Designing an antibody Fv against a Sphingomonas protein

The target is the surface-adhesin protein E-like domain-containing protein of Sphingomonas guangdongensis, possibly just one domain of it: MTRRFKFMTALAGLALAGCSAAAQDDVGDNVTYDLNVEDAEADELEAQADALEAMADAAETNPDPNAWVFVTISNDNSVYKIRERDRQRITGVGSFWTEANHLLNKTVQYRKTKTLNRIDCPNETITLVSFTNYKADGGVLDTDNIPTYQQSTAPIVPDSIADHFMQFVCKP

The starting Fv, numbered sequentially along each chain, is: VH: QVQLQQSGPELEKPGASVKISCKASGYAFLLYRINWVKQSHGKSLEWIGLILPLYDAASYNQKFRGKATLTVDKSSSTAYMDLLSLTSEDSAVYFCARRGPNESGSAYWGSGTPVTVSS VL: DIELTQSPAIMSASPGEKVTMTCSASSSVSSIHWYQQKSGTSPKRWIYDTSNLASGVPGRFSGSGSGNSYSLTISSVEAEDDATYYCQQEKRSSRTFGSGTKVEIK

Backbone model:
Amino acid sequence: MTRRFKFMTALAGLALAGCSAAAQDDVGDNVTYDLNVEDAEADELEAQADALEAMADAAETNPDPNAWVFVTISNDNSVYKIRERDRQRITGVGSFWTEANHLLNKTVQYRKTKTLNRIDCPNETITLVSFTNYKADGGVLDTDNIPTYQQSTAPIVPDSIADHFMQFVCKP
Amino acid sequence: QVQLQQSGPELEKPGASVKISCKASGYAFLLYRINWVKQSHGKSLEWIGLILPLYDAASYNQKFRGKATLTVDKSSSTAYMDLLSLTSEDSAVYFCARRGPNESGSAYWGSGTPVTVSS
Amino acid sequence: DIELTQSPAIMSASPGEKVTMTCSASSSVSSIHWYQQKSGTSPKRWIYDTSNLASGVPGRFSGSGSGNSYSLTISSVEAEDDATYYCQQEKRSSRTFGSGTKVEIK
Repeated sequence: MTRRFKFMTALAGLALAGCSAAAQDDVGDNVTYDLNVEDAEADELEAQADALEAMADAAETNPDPNAWVFVTISNDNSVYKIRERDRQRITGVGSFWTEANHLLNKTVQYRKTKTLNRIDCPNETITLVSFTNYKADGGVLDTDNIPTYQQSTAPIVPDSIADHFMQFVCKP
Repeated sequence: QVQLQQSGPELEKPGASVKISCKASGYAFLLYRINWVKQSHGKSLEWIGLILPLYDAASYNQKFRGKATLTVDKSSSTAYMDLLSLTSEDSAVYFCARRGPNESGSAYWGSGTPVTVSS
Repeated sequence: DIELTQSPAIMSASPGEKVTMTCSASSSVSSIHWYQQKSGTSPKRWIYDTSNLASGVPGRFSGSGSGNSYSLTISSVEAEDDATYYCQQEKRSSRTFGSGTKVEIK
């Protein structure tokens, strides 16, 4: 119950936060983190930026179908990726994995999440099927394969995180 | 194709401020740094700073701290530079630039924004 | 910051001549990039990671060096090579350009 409540909250946060975050976070927000400060957080931020550029460079030249590709970022700084092979793959109802990097997300203790989603492209709904949370050292914190009767299906809200997933995986 | 489209020339008086834009297209804007570079008439290039759009994080050349402020608008794929408290020494052409693949230097440059500060 | 000193500041050459310019770093760097800039235009990436020619750069250009000392060579200059050439280093959170070498072709 507690861990399903955590994931129900995370799924609701995914759909709701992504909508609010994507649409509103970029408007009027003028606060900028100063990288000239010599601290571990600044160094880690630059290392993450280097990794993102390397991934984007590879995608521009020779996309690897198994590579995780950037899709969106949440208001609380979780970076979401989907595998290149799932780009515009789904017609109708289908499933796909997402990977969330929580390194800069101060609201959660786990550092990475892999989530199995089911999407209904024509009806614009998304369902959380299973997830695995990871610790900073890469070790598994917990895993849940959600029984069908406990799975929660949500409408995909425009400009939400789930909307970005839909735009990436659904074939027009 | 990667394009960086900069705002047009600015003419200002000492003490004013100016905001220069750099609209990016043809690539994943959030995933790449944008560098800003100053070139005074007949002089070399000076690195002002960079911004990491995904993280809203900027790094500045110490010479330009307090003079330049870097921001982004993620929804419009646009980077901005504000120059504050303008003096005649700020008269220059200002460029935005993006790195090439595999840290291969600045491969893509905006056309430059001339700023002239005169009394 | 790492200071980059370019020599010579200005040089003249006739078509067909070999020219070499240098970029000296105040402390060791891992590599240098070179940019060509013609009057009134934006810089163009010319050589990256010391020795790799950017797309479209003629084979008469070459780059070499390591540590503190780098060079750009044009084996046989042509009129279109009339430009200013800048070196650059890219250490994390620090990017510096050289003072430039202006090449004038008769």

All structures and binding outcomes here come from computed models, not measurements.

What is the predicted verdict on light S94R: a help, a hindrance, or neither for binding? Neither, really. This CDR-L3 serine has no steady contact with the target, and arginine only grazes target N36. Heavy R99 trades a salt bridge with target D50 for one with D57, and the starting design remains the running best.

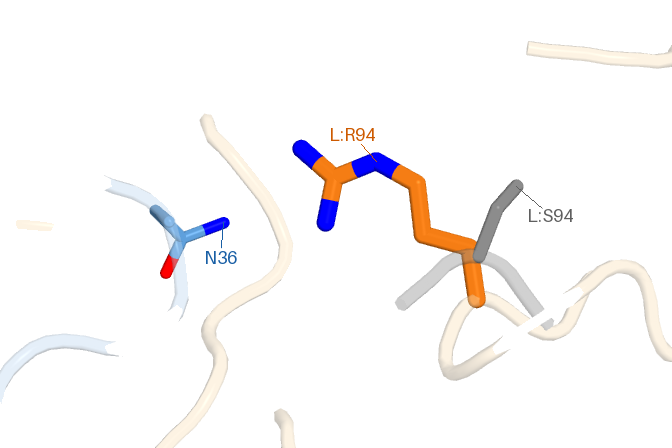
Light S94R beside target N36, with the old side chain gray, the new one orange and target residues blue, as in every close-up. Throughout, dashed lines are the polar contacts of just the one model drawn; the text goes by what most predictions agree on, which may be fewer bonds.

Does the heavy R99N mutant lose predicted affinity? No, it gains affinity and becomes the running best. The CDR-H3 arginine forms salt bridges with target D50 and E53, whereas asparagine merely brushes E53. However, heavy R33, which already pairs with both acids, adds a salt bridge to target E46 and packs against A49. Perhaps two arginines crowd this patch of helix, and one fits better alone.

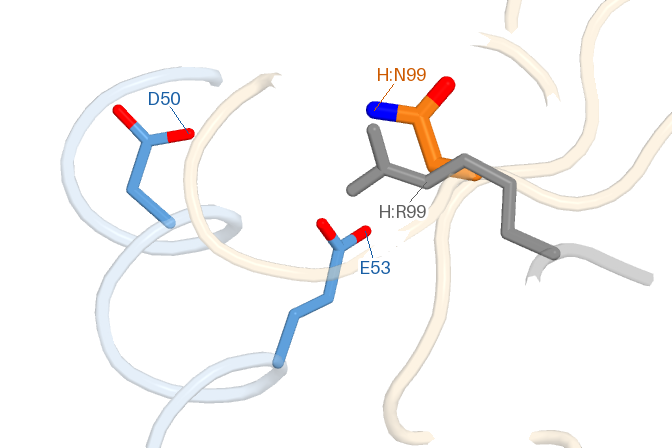
Heavy R99N with target D50 and E53.

With heavy N99 in place, would light S94R make a stronger or a weaker candidate in the models? Weaker, it seems. Neither serine nor arginine holds a steady target contact here. Heavy L54 loses target V79 while a few hydrogen bonds form elsewhere, which does not clearly explain the decline.

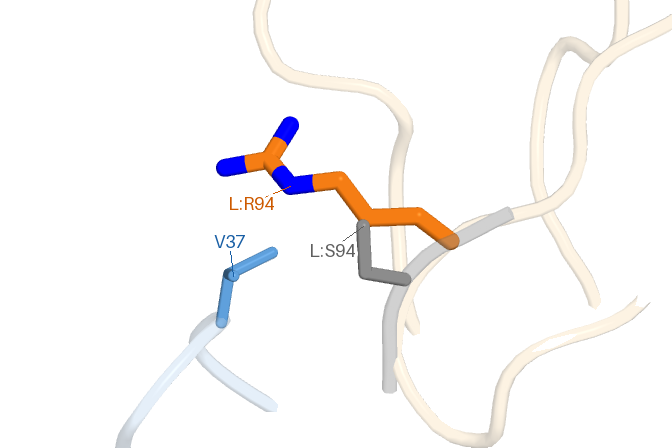
Light S94R near target V37.

Are heavy L31E and D56S together predicted to help or hinder binding? They hinder it. In CDR-H1, leucine packs against target A56 and F70, but glutamate keeps only A56. In CDR-H2, serine preserves the backbone hydrogen bond with target Y33 and loses the bond to T32. Putting a charge beside a hydrophobic patch is a plausible cost, though the substitutions are not separated.

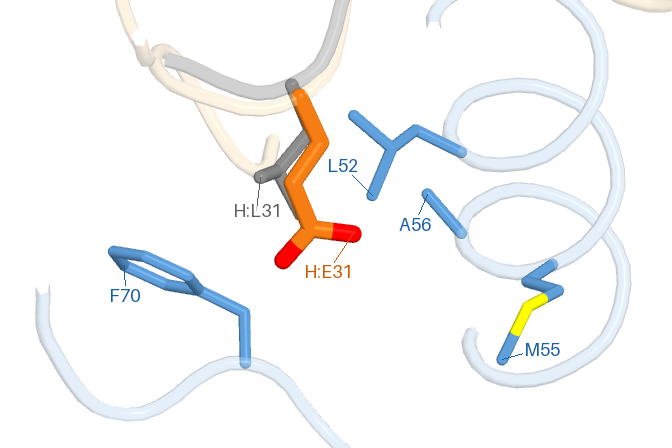
Heavy L31E with target L52, M55, A56 and F70.

Does the mutant with heavy S59R and light R92Y lose modelled affinity? No, affinity is roughly preserved, and the running best stays. Heavy S59 hardly meets the target, while arginine packs against target L35 and A42 and forms salt bridges with D43 and E46. Light Y92 keeps the arginine's packing on target D43 and E46, adding A47 and a hydrogen bond to D50. Lost CDR-H2 packing on target A49 and N77 may offset these gains.

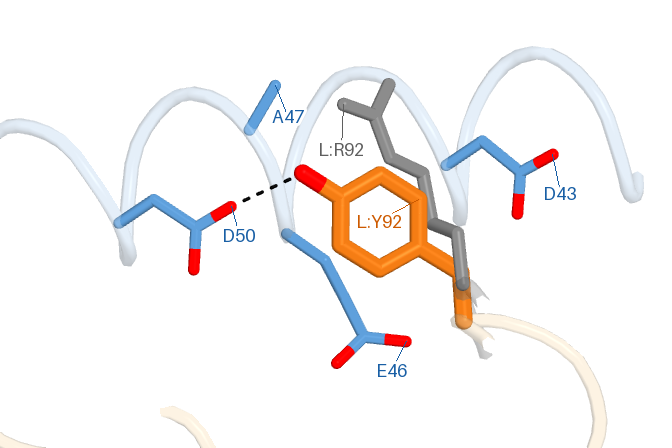
Light R92Y with target D43, E46, A47 and D50.

Would heavy L52V with Y55M be a stronger or a weaker predicted binder? Weaker, it seems. Valine retains the leucine's contacts with target L45 and A49. Methionine still reaches target L45, Q48 and L104, but gives up the tyrosine's packing on I73, N77 and V79 and its hydrogen bond to Q48. Heavy L54 and D56 also lose contacts, suggesting that the whole CDR-H2 loop sits less snugly.

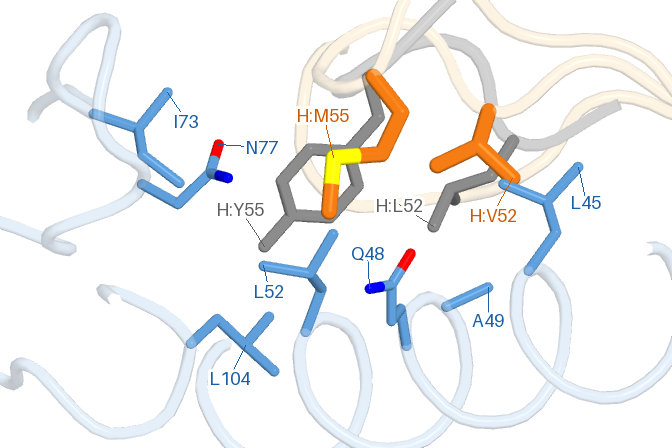
Heavy Y55M and L52V with target L45, Q48, A49, L52, I73, N77 and L104.

What do the models make of heavy N99R with E103T: help, hindrance, or neither? A hindrance. The restored arginine forms salt bridges with target E53 and D57, where asparagine made only slight contact. Threonine removes the glutamate's like-charge approach to target D50, but also its packing there. The result agrees with the earlier preference for heavy N99, although E103T may share the responsibility.

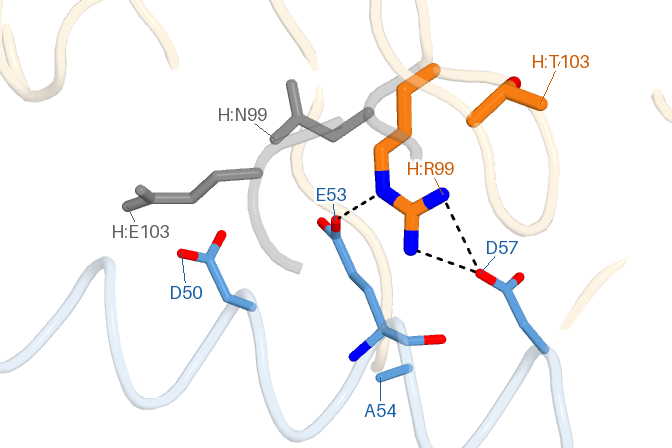
Heavy N99R and E103T with target D50, E53, A54 and D57.

Does combining heavy L31Y and P101I cost predicted affinity? Yes, a great deal. In the running best, the leucine rests on target A56 and F70, and the CDR-H3 proline on D57. The mutant cannot be placed reliably on the target, so its contacts are unknown. Either larger side chain might be hard to accommodate.

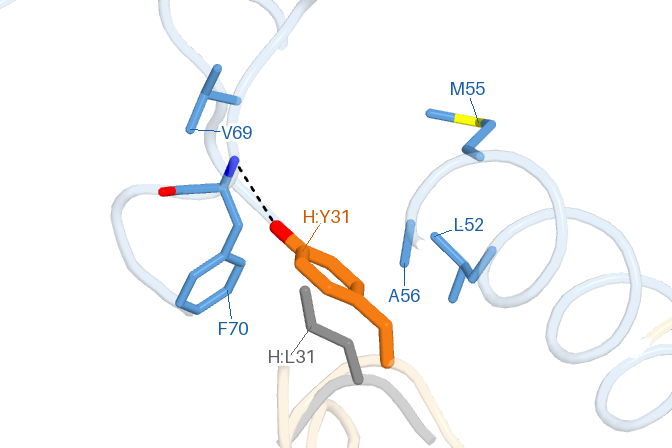
Heavy L31Y with target L52, M55, A56, V69 and F70.

Would light S93K be a stronger or a weaker candidate by prediction? Weaker, it seems. The serine's backbone hydrogen bonds to target E46, whereas lysine bonds to the backbone of target L35 and V37. Heavy R33 also loses target E46 and A49. Lysine may look suited to an acidic target, but here it appears to shift the binder off useful contacts.

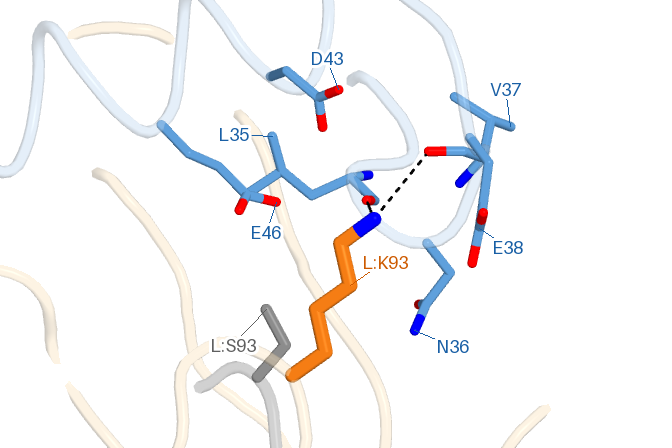
Light S93K with target L35, N36, V37, E38, D43 and E46, the old binder laid onto the new pose.

Is heavy Y32M expected to help binding, hinder it, or do neither? It hinders. This CDR-H1 tyrosine lies against target E53 and A56 and hydrogen bonds to the backbone of D57. Methionine keeps only E53. A broad ring with a hydroxyl probably suits this stretch of helix better than a flexible, nonpolar chain.

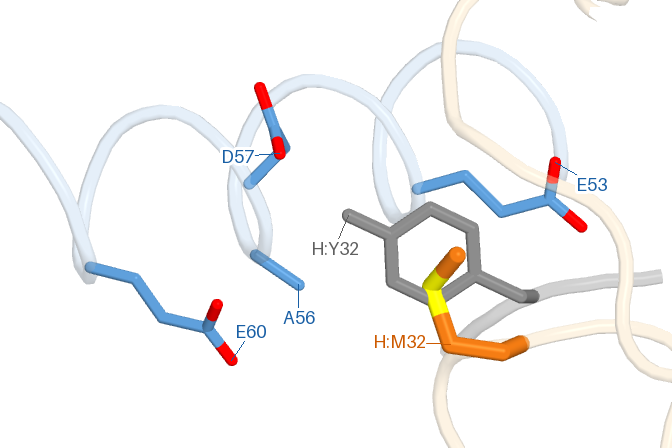
Heavy Y32M with target E53, A56, D57 and E60.

Does the heavy Y32R and L54F mutant lose computed affinity? Yes, and the loss is large. Arginine exchanges the tyrosine's packing and hydrogen bond for salt bridges with target D57 and E60. Phenylalanine keeps the leucine's contacts with target L52 and I73 and adds N77, but loses F70 and V79. The new charge pairs apparently cannot repay the disturbed packing, though neither substitution is tested alone.

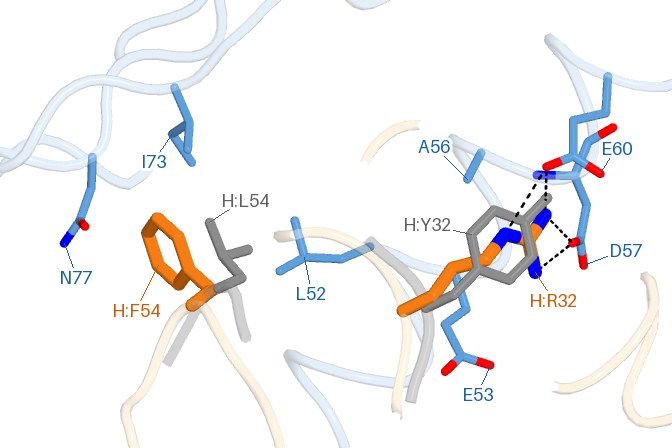
Heavy L54F and Y32R with target L52, E53, A56, D57, E60, I73 and N77, the old binder laid onto the new pose.

Would heavy L31W with Y55D be stronger or weaker in the models? Much weaker, it seems. No dependable binding arrangement emerges, so new contacts cannot be read. Tryptophan may be too bulky for the leucine's place by target F70, while aspartate puts a charge where tyrosine meets hydrophobic target L45, I73, V79 and L104.

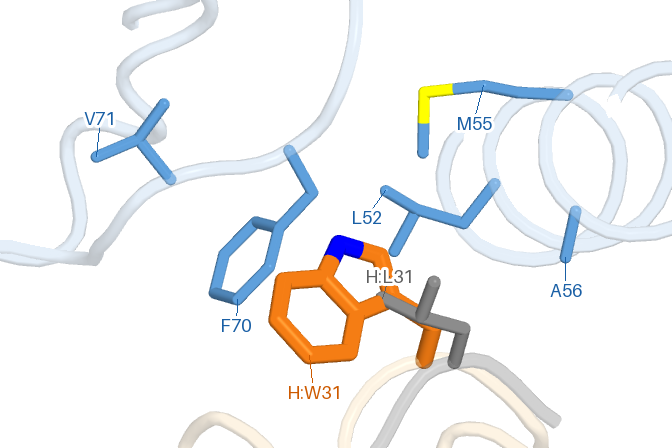
Heavy L31W with target L52, M55, A56, F70 and V71, the mutant laid onto the earlier design's pose.

What is the computed verdict on heavy Y55I with D56I? A severe hindrance. The pair removes the tyrosine's wide-reaching ring and the aspartate that hydrogen bonds to target T32, and the mutant's position on the target is uncertain. Hydrophobicity alone may not replace the ring's shape, or two branched residues may strain the loop.

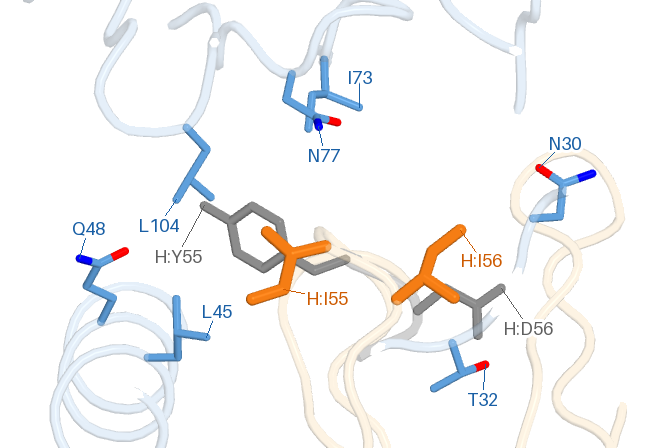
Heavy Y55I and D56I with target N30, T32, L45, Q48, I73, N77 and L104.

Does heavy D56G lose predicted affinity? No, affinity is about the same, and the running best is unchanged. Aspartate hydrogen bonds to target T32 and, through its backbone, to Y33, while glycine only skims both. The aspartate thus seems dispensable, which casts more suspicion on heavy L31E and Y55I in the earlier pairs without proving either responsible.

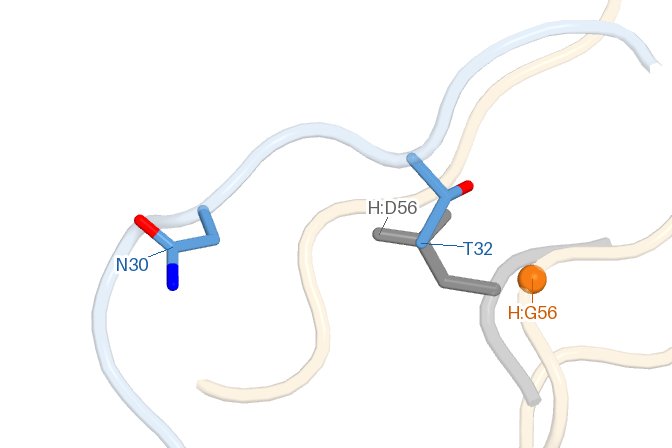
Heavy D56G with target N30 and T32.

Would heavy P101V with light S94R be a stronger or a weaker predicted binder? Stronger, it seems, and it becomes the running best. Valine packs against target D57 as proline does, and the arginine lightly touches target N36, where serine had no steady contact. Elsewhere, heavy L31 gains target L52 and heavy R65 bonds to N36, while light R95 loses its salt bridge to E46. These shifts do not clearly explain the gain. Light S94R alone never helps, but P101V is not tested alone, so the credit stays with the pair.

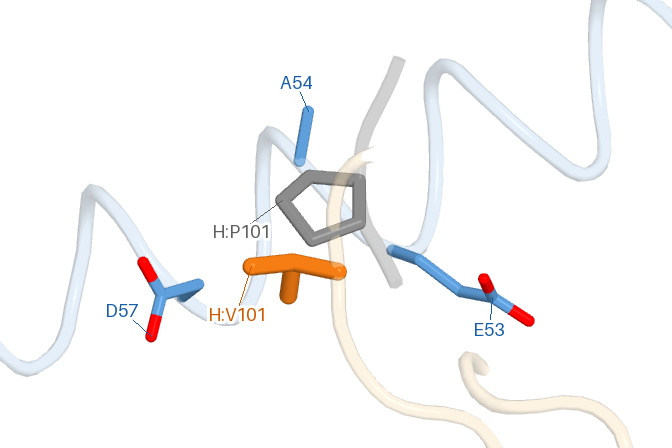
Heavy P101V with target E53, A54 and D57.

The best design overall carries heavy R99N, heavy P101V and light S94R. It is predicted to bind far better than the start, with moderate confidence in the modelled interface. Its sequence is: VH: QVQLQQSGPELEKPGASVKISCKASGYAFLLYRINWVKQSHGKSLEWIGLILPLYDAASYNQKFRGKATLTVDKSSSTAYMDLLSLTSEDSAVYFCARNGVNESGSAYWGSGTPVTVSS VL: DIELTQSPAIMSASPGEKVTMTCSASSSVSSIHWYQQKSGTSPKRWIYDTSNLASGVPGRFSGSGSGNSYSLTISSVEAEDDATYYCQQEKRSRRTFGSGTKVEIK

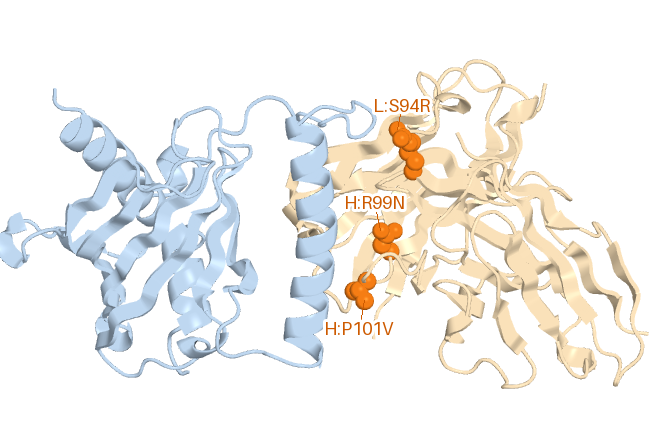
The whole final complex, with the target pale blue, the binder pale orange and side chains that differ from the start as orange spheres.

What does this target want from a binder? The predictions favor leucines at heavy 31 and 54 and tyrosine at heavy 55, covering target L45, L52, F70, I73, V79 and L104, although these positions were only changed in pairs. They favor tyrosine at heavy 32 against the target helix, and serine at light 93 beside target E46. In the final model, heavy R33 pairs with target E46, D50 and E53, and the backbone of heavy 56 and 58 bonds to the target loop at Y33 and L35. Neutral asparagine is preferred to arginine at heavy 99, and valine at heavy 101 does well alongside light R94.

The models argue against charges or larger rings at the hydrophobic positions, and against giving up either tyrosine. Nor do they reward simply adding positive charge to face this acidic surface: well-fitted packing appears to matter more than extra salt bridges.